# Reshaping a nanobody against the cysteine protease Prp

The target is the ribosomal processing cysteine protease Prp from Lachnospiraceae, or possibly one domain of it.

Target sequence: MIRIRVLKNAQAVPVGLRSGGHAGYDQSGFDIICSAVSVLEQNLANSVHALTDARFTCEIDEKTGTFLFQLIDQNDEKAGLLLASCLLGLEAVQEAYGNDYLTITDQEV

Starting nanobody (VHH): DVQLQASGGGSVQAGGSLRLSCVASQNTSSFSLMGWYRQVPGSQRERVALIVYQHIFYAGSVEGRFTISRDNAKNSIYLQMNNLKPEDSAVYYCRAYRGTSYWGQGTQVTVSS

The predicted pose of the binder on its target:
Amino acid sequence: MIRIRVLKNAQAVPVGLRSGGHAGYDQSGFDIICSAVSVLEQNLANSVHALTDARFTCEIDEKTGTFLFQLIDQNDEKAGLLLASCLLGLEAVQEAYGNDYLTITDQEV
Amino acid sequence: DVQLQASGGGSVQAGGSLRLSCVASQNTSSFSLMGWYRQVPGSQRERVALIVYQHIFYAGSVEGRFTISRDNAKNSIYLQMNNLKPEDSAVYYCRAYRGTSYWGQGTQVTVSS
Repeated sequence: MIRIRVLKNAQAVPVGLRSGGHAGYDQSGFDIICSAVSVLEQNLANSVHALTDARFTCEIDEKTGTFLFQLIDQNDEKAGLLLASCLLGLEAVQEAYGNDYLTITDQEV
Repeated sequence: DVQLQASGGGSVQAGGSLRLSCVASQNTSSFSLMGWYRQVPGSQRERVALIVYQHIFYAGSVEGRFTISRDNAKNSIYLQMNNLKPEDSAVYYCRAYRGTSYWGQGTQVTVSS
């Protein structure tokens, strides 16, 4: 199961994304979901870097399968929109495959 | 499942105002996208106004005249339509999105010159 945490500030604005999980499912179904999540996460980090001046942190731990993206410039409109775009994609993946493979929950930071 | 009930349509003269409401059967804060679309017979639905998280978008033809808002305490979104024009006449549909789209039944807006 892949667990996604949407990091939200005190104003309930998305400002980051944490993901983690491990194999334990049908390999073909899990590989597809892992690939979809990985592409969305990589595109988020790459797009914020290439298309905005927003400061952010991005931490990847392949041992634990952990991805952590956090905006420092939480009010940057362009970076906020790119994060929203990534979250819409993750919701579509969850809808397509169900909660048995991918969960998305909020976390206040 | 998610149900959306749109209301507030009616007939008005050009230059008038209307306020549309859409009530969701679930907490509106759980939807990453909510908004309004409109359709005239024989055409595709067109986007009018959206709320995507904290971001708001308007079609160019309505910007400055229409205002979308959300009240999560009432599980509702609204469309305040000012300075209405005959070309705003359409059936207005609300949409909520959470990995898939949910649509309201629509409410008719008719603007006479």

Residues are numbered sequentially along each chain, without an antibody numbering scheme. Nothing here is measured in a lab: every structure and every outcome is a computed prediction.

The site centers on a helical stretch of Prp, where Gly80, Leu81, Ala84, Leu87 and Leu88 form a nonpolar patch flanked by Glu77, Glu91 and Glu95. Beside it lie a loop bearing Val13 and Pro14, and strands bearing Val6, Lys8, Ile104 and Asp106.

The starting nanobody covers much of the patch with its CDR2 loop, using Tyr53, His55 and Phe57, while Gln54 meets Prp's Val13. In CDR1, Ser32 hydrogen-bonds to Prp's Glu91, and in CDR3, Tyr97 and Thr100 touch the helix. Each mutant makes one swap in the incumbent, the best nanobody so far, and is compared with it.

## Arg98→Lys

Arg98, in CDR3, only grazes Prp's Glu91 and Glu95. With lysine here, binding is predicted to be poorer, and the starting design stays.

The mutant cannot be placed reliably on the target. Both residues are positive, so arginine's longer reach or its broad guanidinium group may matter beyond charge.

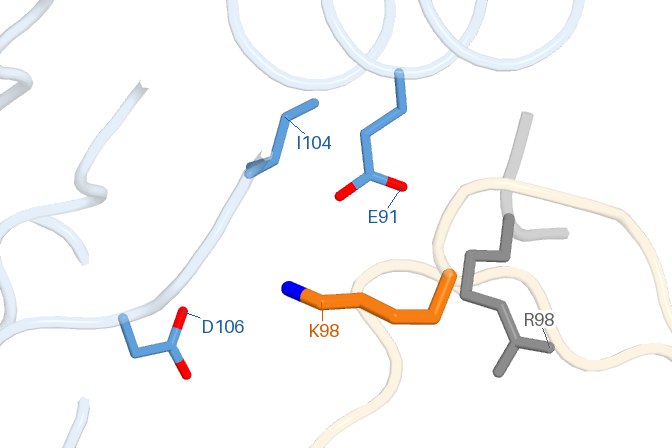
Arg98→Lys, with the old side chain gray, the new one orange, and target residues Glu91, Ile104 and Asp106 blue. In every panel, a dashed line is a polar contact in that particular model; the text goes by what most predictions agree on, which may be fewer bonds.

## Thr100→Lys

Thr100, in CDR3, rests against Prp's Glu95. The lysine mutant performs better than the incumbent in the prediction and takes its place.

Lys100 keeps that contact and adds a salt bridge to Glu95. A long, positive side chain probably suits this acidic end of the site better than a short, neutral one.

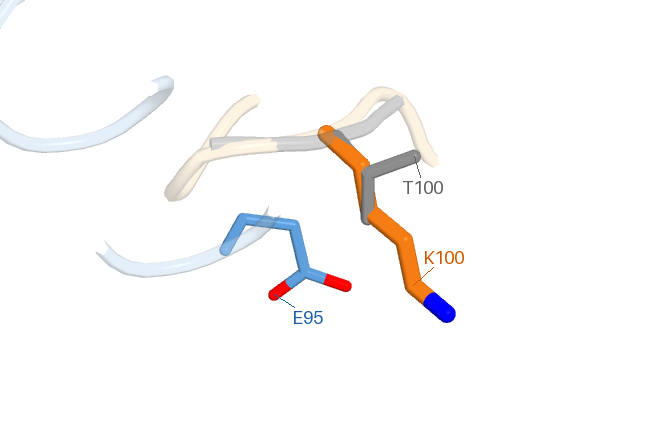
Thr100→Lys beside the target's Glu95.

## Tyr97→His

Tyr97, in CDR3, lies against Prp's Leu88 and hydrogen-bonds to its backbone. In the histidine mutant, the modelled interaction is greatly weakened, so tyrosine stays.

No dependable pose emerges. A smaller, more polar ring may sit badly beside a leucine, but there are no new contacts with which to check that idea.

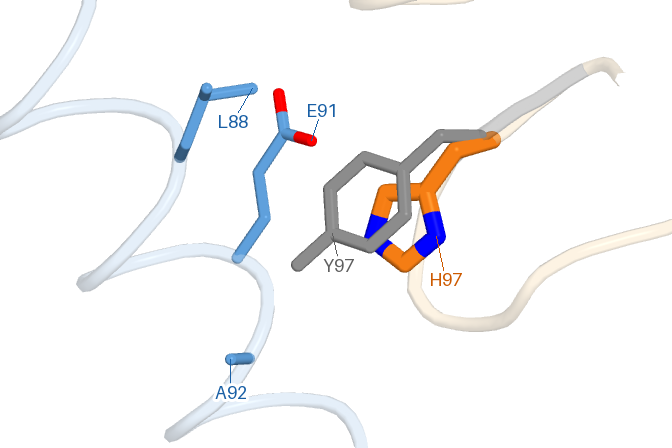
Tyr97→His laid onto the earlier design's pose, near the target's Leu88, Glu91 and Ala92.

## Gly99→Tyr

Gly99, in CDR3, brushes Prp's Glu91, Ala92 and Glu95. With tyrosine here, the nanobody is expected to bind far less avidly than the incumbent, and the swap is dropped.

Its position on Prp becomes uncertain. The loop may pass too close to the helix to fit a ring, or may need a backbone shape that glycine adopts easily.

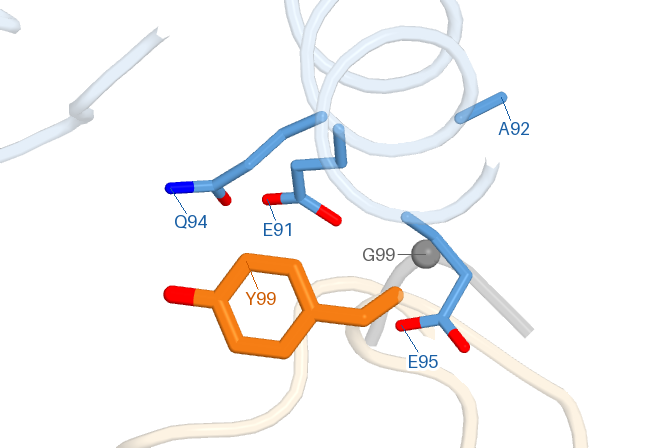
Gly99→Tyr laid onto the earlier design's pose, near the target's Glu91, Ala92, Gln94 and Glu95.

## Tyr53→Arg

Tyr53, in CDR2, nestles among Prp's Pro14, Ala84 and Leu87 and hydrogen-bonds to Glu91. If it becomes arginine, predicted binding is much poorer, and the incumbent stands.

The complex has no trustworthy arrangement. Arginine could in principle pair with Glu91, but it would probably bring charge into a nonpolar pocket near Prp's positive Lys8.

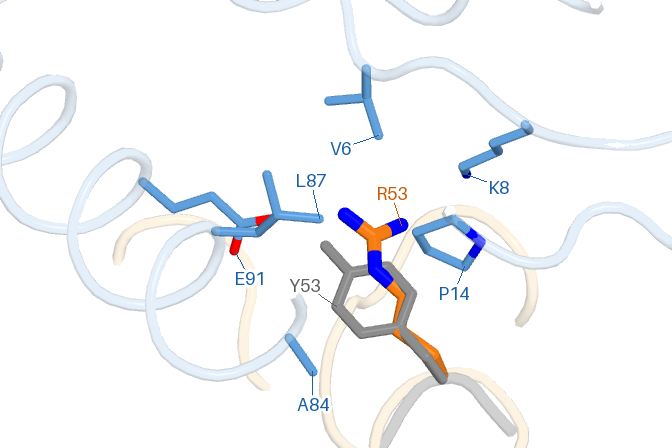
Tyr53→Arg laid onto the earlier design's pose, near the target's Lys8, Pro14, Ala84, Leu87 and Glu91.

## Tyr53→Ile

Isoleucine offers a purely nonpolar side chain to the pocket Tyr53 occupies. This mutant performs far worse than the incumbent in the model and is set aside.

It finds no convincing pose. Hydrophobicity alone seems insufficient, perhaps because a short, branched chain cannot span the space a ring fills.

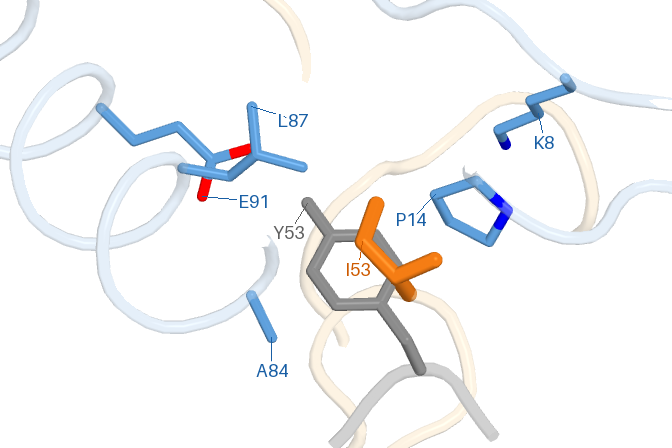
Tyr53→Ile among the target's Pro14, Ala84, Leu87 and Glu91.

## Tyr53→Glu

Here an acid replaces the ring that touches Prp's Pro14, Ala84 and Leu87. The computed interaction is severely weakened, and Tyr53 remains.

The binding geometry is again unresolved. A carboxylate would be costly to bury in this pocket and would probably repel Prp's Glu91.

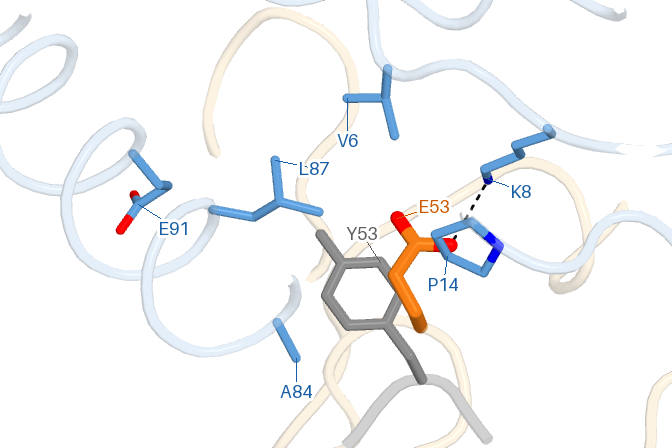
Tyr53→Glu near the target's Lys8, Pro14, Ala84, Leu87 and Glu91.

## Tyr53→Phe

Phenylalanine keeps the ring of Tyr53 but lacks the hydroxyl that can bond to Prp's Glu91. The mutant is predicted to bind far less avidly than the incumbent and is not kept.

Even this small change leaves no reliable pose. In this version of the nanobody, the hydrogen bond may help hold the interface in register.

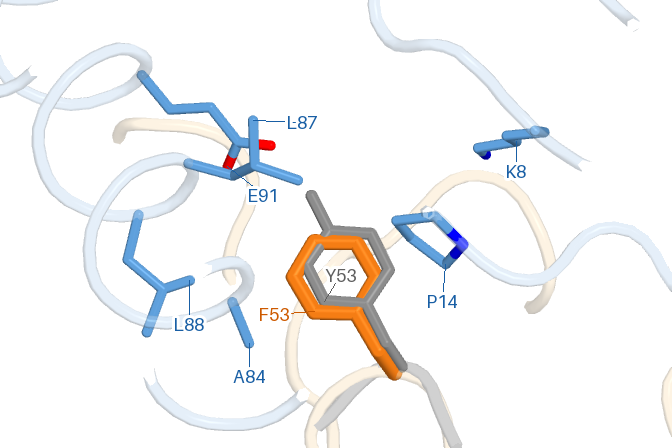
Tyr53→Phe among the target's Pro14, Ala84, Leu87, Leu88 and Glu91.

## Tyr53→His

Histidine puts a smaller, polar ring where Tyr53 spans Prp's nonpolar pocket and Glu91. With this swap, binding is expected to be much poorer, so the incumbent is unchanged.

The model cannot settle on a placement. Histidine probably offers too little nonpolar surface and too little reach to stand in for tyrosine.

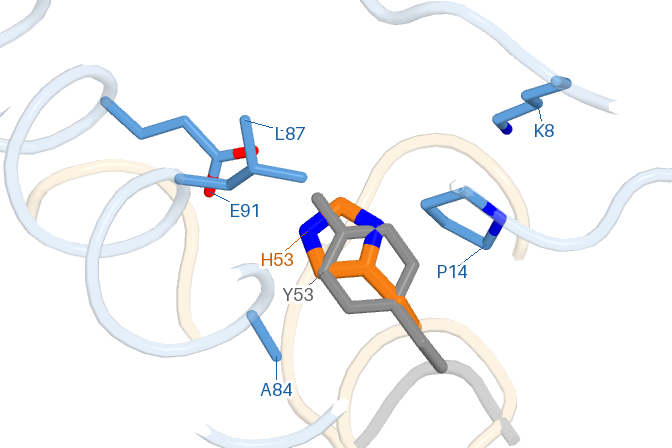
Tyr53→His near the target's Pro14, Ala84, Leu87 and Glu91.

## His55→Phe

His55, in CDR2, lies over Prp's Gly80 and Leu81 and hydrogen-bonds to their backbone. The phenylalanine mutant outperforms the incumbent in the prediction and is carried forward, along with Lys100.

Phe55 gives up the hydrogen bonding, still covers Gly80 and Leu81, and extends to Glu77. Glycine leaves a flat spot on a helix, and a broad nonpolar ring probably covers it well enough to outweigh the loss.

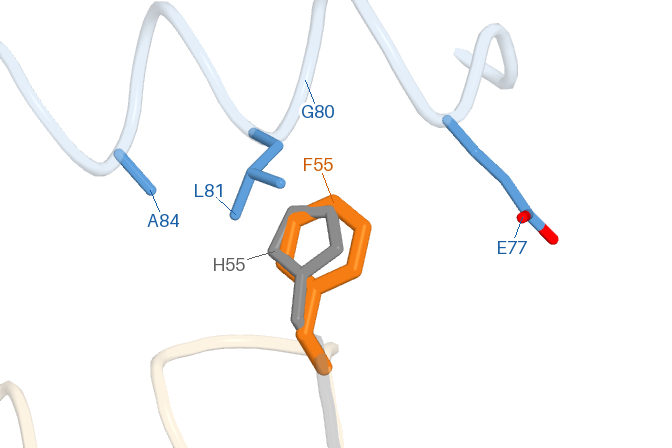
His55→Phe beside the target's Glu77, Gly80, Leu81 and Ala84.

## Tyr97→Asn

Asparagine replaces the Tyr97 ring that leans on Prp's Leu88 and bonds to its backbone. The modelled interaction is preserved at about the same strength, and the incumbent stays.

Asn97 merely skims Prp's Glu91, while the nanobody's Val52 now meets Leu88. Elsewhere, Tyr53 loses its hydrogen bond to Glu91, Phe55 its contact with Glu77, and Lys100 its salt bridge to Glu95. Val52 may compensate, which suggests the ring at 97 is dispensable.

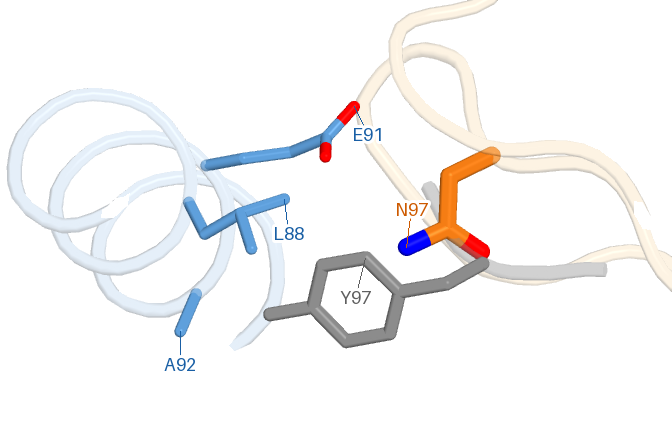
Tyr97→Asn near the target's Leu88, Glu91 and Ala92.

## Gln54→Glu

Gln54, in CDR2, sits against Val13 in the Prp loop. With glutamate, the nanobody is expected to bind far less avidly than the incumbent, so glutamine is retained.

Glu54 makes only glancing contact with Prp's Val13, Pro14 and Gly80. The two side chains are nearly the same shape, so the likely problem is a negative charge in nonpolar surroundings, or the loss of the amide's hydrogen-bond donor.

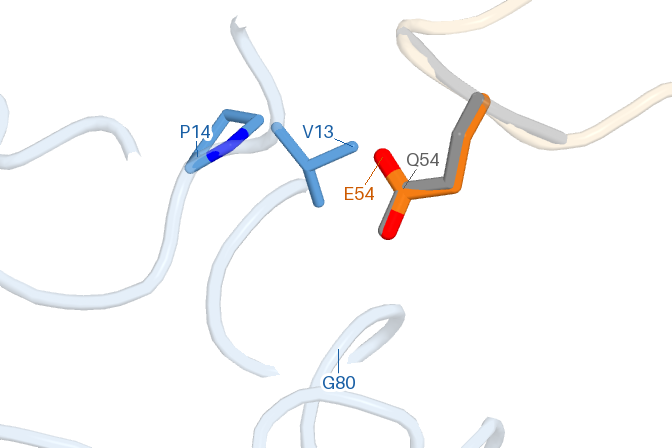
Gln54→Glu near the target's Val13, Pro14 and Gly80.

## Tyr97→Gly

Glycine removes the Tyr97 side chain that touches Prp's Leu88. Predicted binding is better, and this mutant becomes the incumbent, keeping Phe55 and Lys100.

Gly97 makes no lasting contact with Prp, but its surroundings shift. The nanobody's Val52 reaches Leu88, Phe55 trades Glu77 for Ala84, and Arg98 comes near the like-charged Lys8. Lys100 loses its salt bridge to Glu95.

Removing bulk may let CDR2 settle more closely on the helix. That fits the Val52 contact seen with asparagine, but size alone does not explain why histidine, tried before Phe55 arrived, fares so much worse than tyrosine.

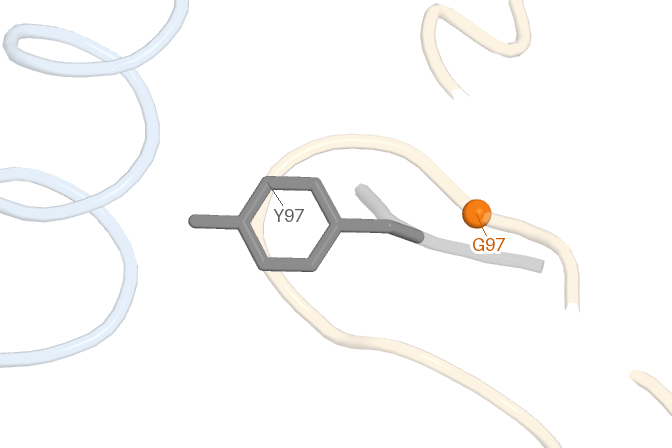
Tyr97→Gly, with the old binder laid onto the new pose and no target residue close enough to draw.

## Gln54→Leu

Leucine puts a nonpolar side chain where Gln54 meets Prp's Val13. The mutant performs far worse than the incumbent in the model and is discarded.

Leu54 still touches Val13, and Tyr53 gains a close contact with Prp's Glu91, so the contacts do not explain the drop. Taken with glutamate, it suggests a preference for glutamine's neutral amide.

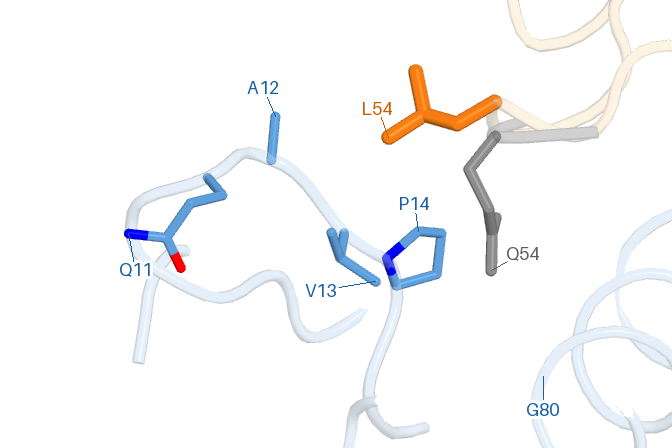
Gln54→Leu beside the target's Gln11, Ala12, Val13, Pro14 and Gly80.

## Ser29→Trp

Ser29, in CDR1, has only a faint contact with Prp's Lys8. In the tryptophan mutant, the computed interaction is essentially preserved, and the incumbent stays.

Trp29 forms no persistent contact with the target. The position probably lies too far out on the rim for extra bulk to matter.

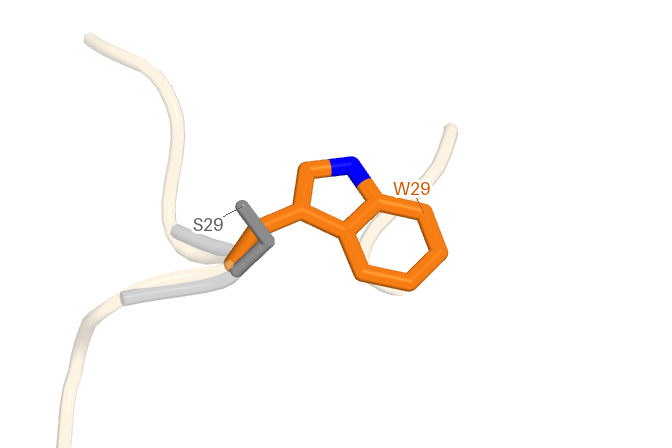
Ser29→Trp, with no target residue close enough to draw.

## Phe55→Ile

Phe55 now covers Prp's Gly80, Leu81 and Ala84. With isoleucine, the nanobody is predicted to bind far less avidly than the incumbent, so phenylalanine stays.

Ile55 holds on to Leu81 alone, and a new hydrogen bond from the nanobody's Gly99 backbone to Prp's Glu91 does not make up the difference. Histidine and phenylalanine both reach Gly80, suggesting that this surface favors a flat ring.

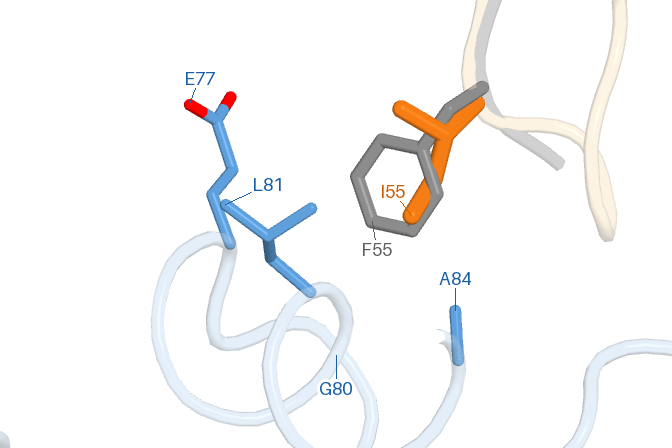
Phe55→Ile beside the target's Glu77, Gly80, Leu81 and Ala84.

## Arg98→His

In the incumbent, Arg98 lies along Prp's Glu91 and forms salt bridges with Glu91 and Asp106, despite the nearby Lys8. If it becomes histidine, binding is expected to be poorer, and arginine is kept.

His98 touches Glu91 and Ile104 but forms neither salt bridge. Histidine is shorter and mostly neutral; since lysine also falls short, both charge and guanidinium geometry probably count.

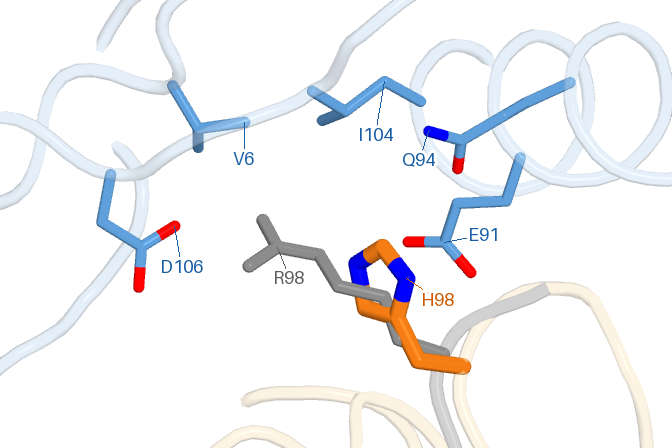
Arg98→His near the target's Glu91, Ile104 and Asp106.

## Tyr53→Phe with Phe55 and Gly97 present

Tyr53 still touches Prp's Pro14, Ala84 and Leu87 and hydrogen-bonds to Glu91. This time the phenylalanine mutant performs on par with the incumbent in the prediction, and tyrosine stays.

Phe53 keeps the nonpolar contacts and adds Leu88, while the nanobody's Gly99 backbone hydrogen-bonds to Glu91. The interface now seems able to spare the hydroxyl, though no mutant shows whether Phe55, Gly97 or both allow this. The same swap can thus fare very differently in different backgrounds.

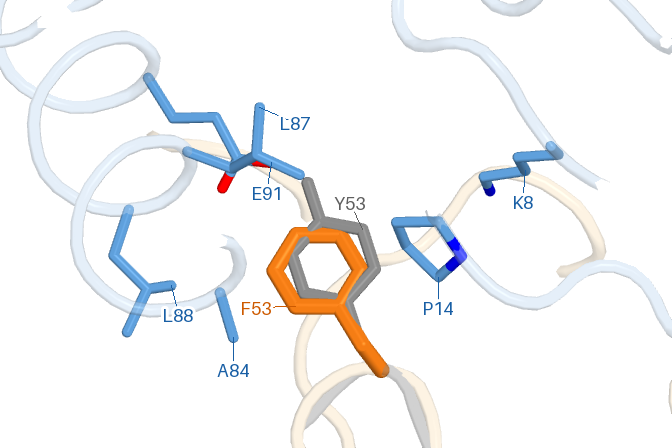
Tyr53→Phe among the target's Pro14, Ala84, Leu87, Leu88 and Glu91.

## Tyr53→Val

Valine places a small, branched side chain where Tyr53 reaches Prp's Pro14, Ala84, Leu87 and Glu91. The modelled interaction is greatly weakened, and the incumbent stands.

Val53 keeps Pro14 and Ala84 but loses Leu87 and the bond to Glu91, and neighboring Gln54 slips off Prp's Val13. An underfilled pocket probably unsettles this part of CDR2.

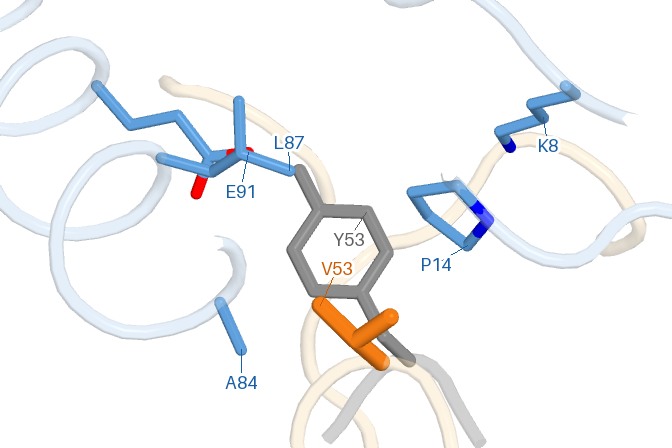
Tyr53→Val near the target's Pro14, Ala84, Leu87 and Glu91.

## The resulting nanobody

The best design carries His55→Phe, Tyr97→Gly and Thr100→Lys. It is predicted to bind far better than the starting nanobody, with a confidently modelled interface.

Final sequence: DVQLQASGGGSVQAGGSLRLSCVASQNTSSFSLMGWYRQVPGSQRERVALIVYQFIFYAGSVEGRFTISRDNAKNSIYLQMNNLKPEDSAVYYCRAGRGKSYWGQGTQVTVSS

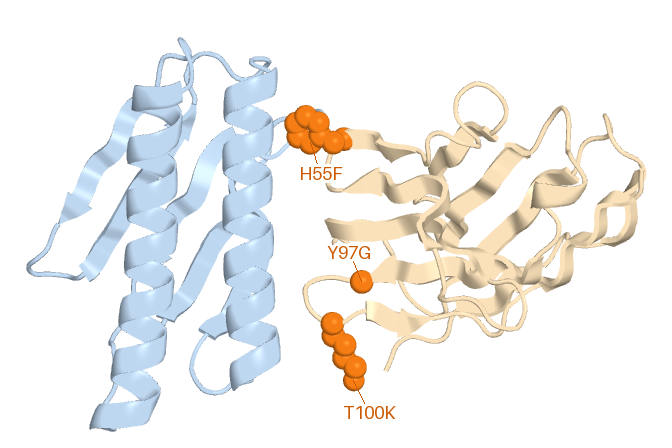
The whole final complex, with the target pale blue, the binder pale orange and the side chains that differ from the start as orange spheres.

## What Prp wants from a binder

The predictions favor a CDR2 that fits closely over Prp's nonpolar patch. Nanobody position 53 needs a six-membered aromatic ring against Pro14, Ala84 and Leu87; tyrosine is the safer choice, with phenylalanine matching it only in the later background. Position 55 favors phenylalanine over Gly80, Leu81 and Ala84, and position 54 favors glutamine beside Val13. Glycine is preferred at 97, apparently letting Val52 meet Leu88.

At the acidic edge, the predictions favor Arg98 between Prp's Glu91 and Asp106, and Lys100 against Glu95, although the lysine's salt bridge does not survive into the final model. The nanobody's Ser32 also bonds to Glu91, but its contribution is untested.

The swaps to avoid, by these predictions, are charged, aliphatic or histidine side chains at 53, glutamate or leucine at 54, isoleucine at 55, histidine at 97, lysine or histidine at 98, and a bulky ring at 99. Enlarging position 29 to tryptophan brings no predicted gain.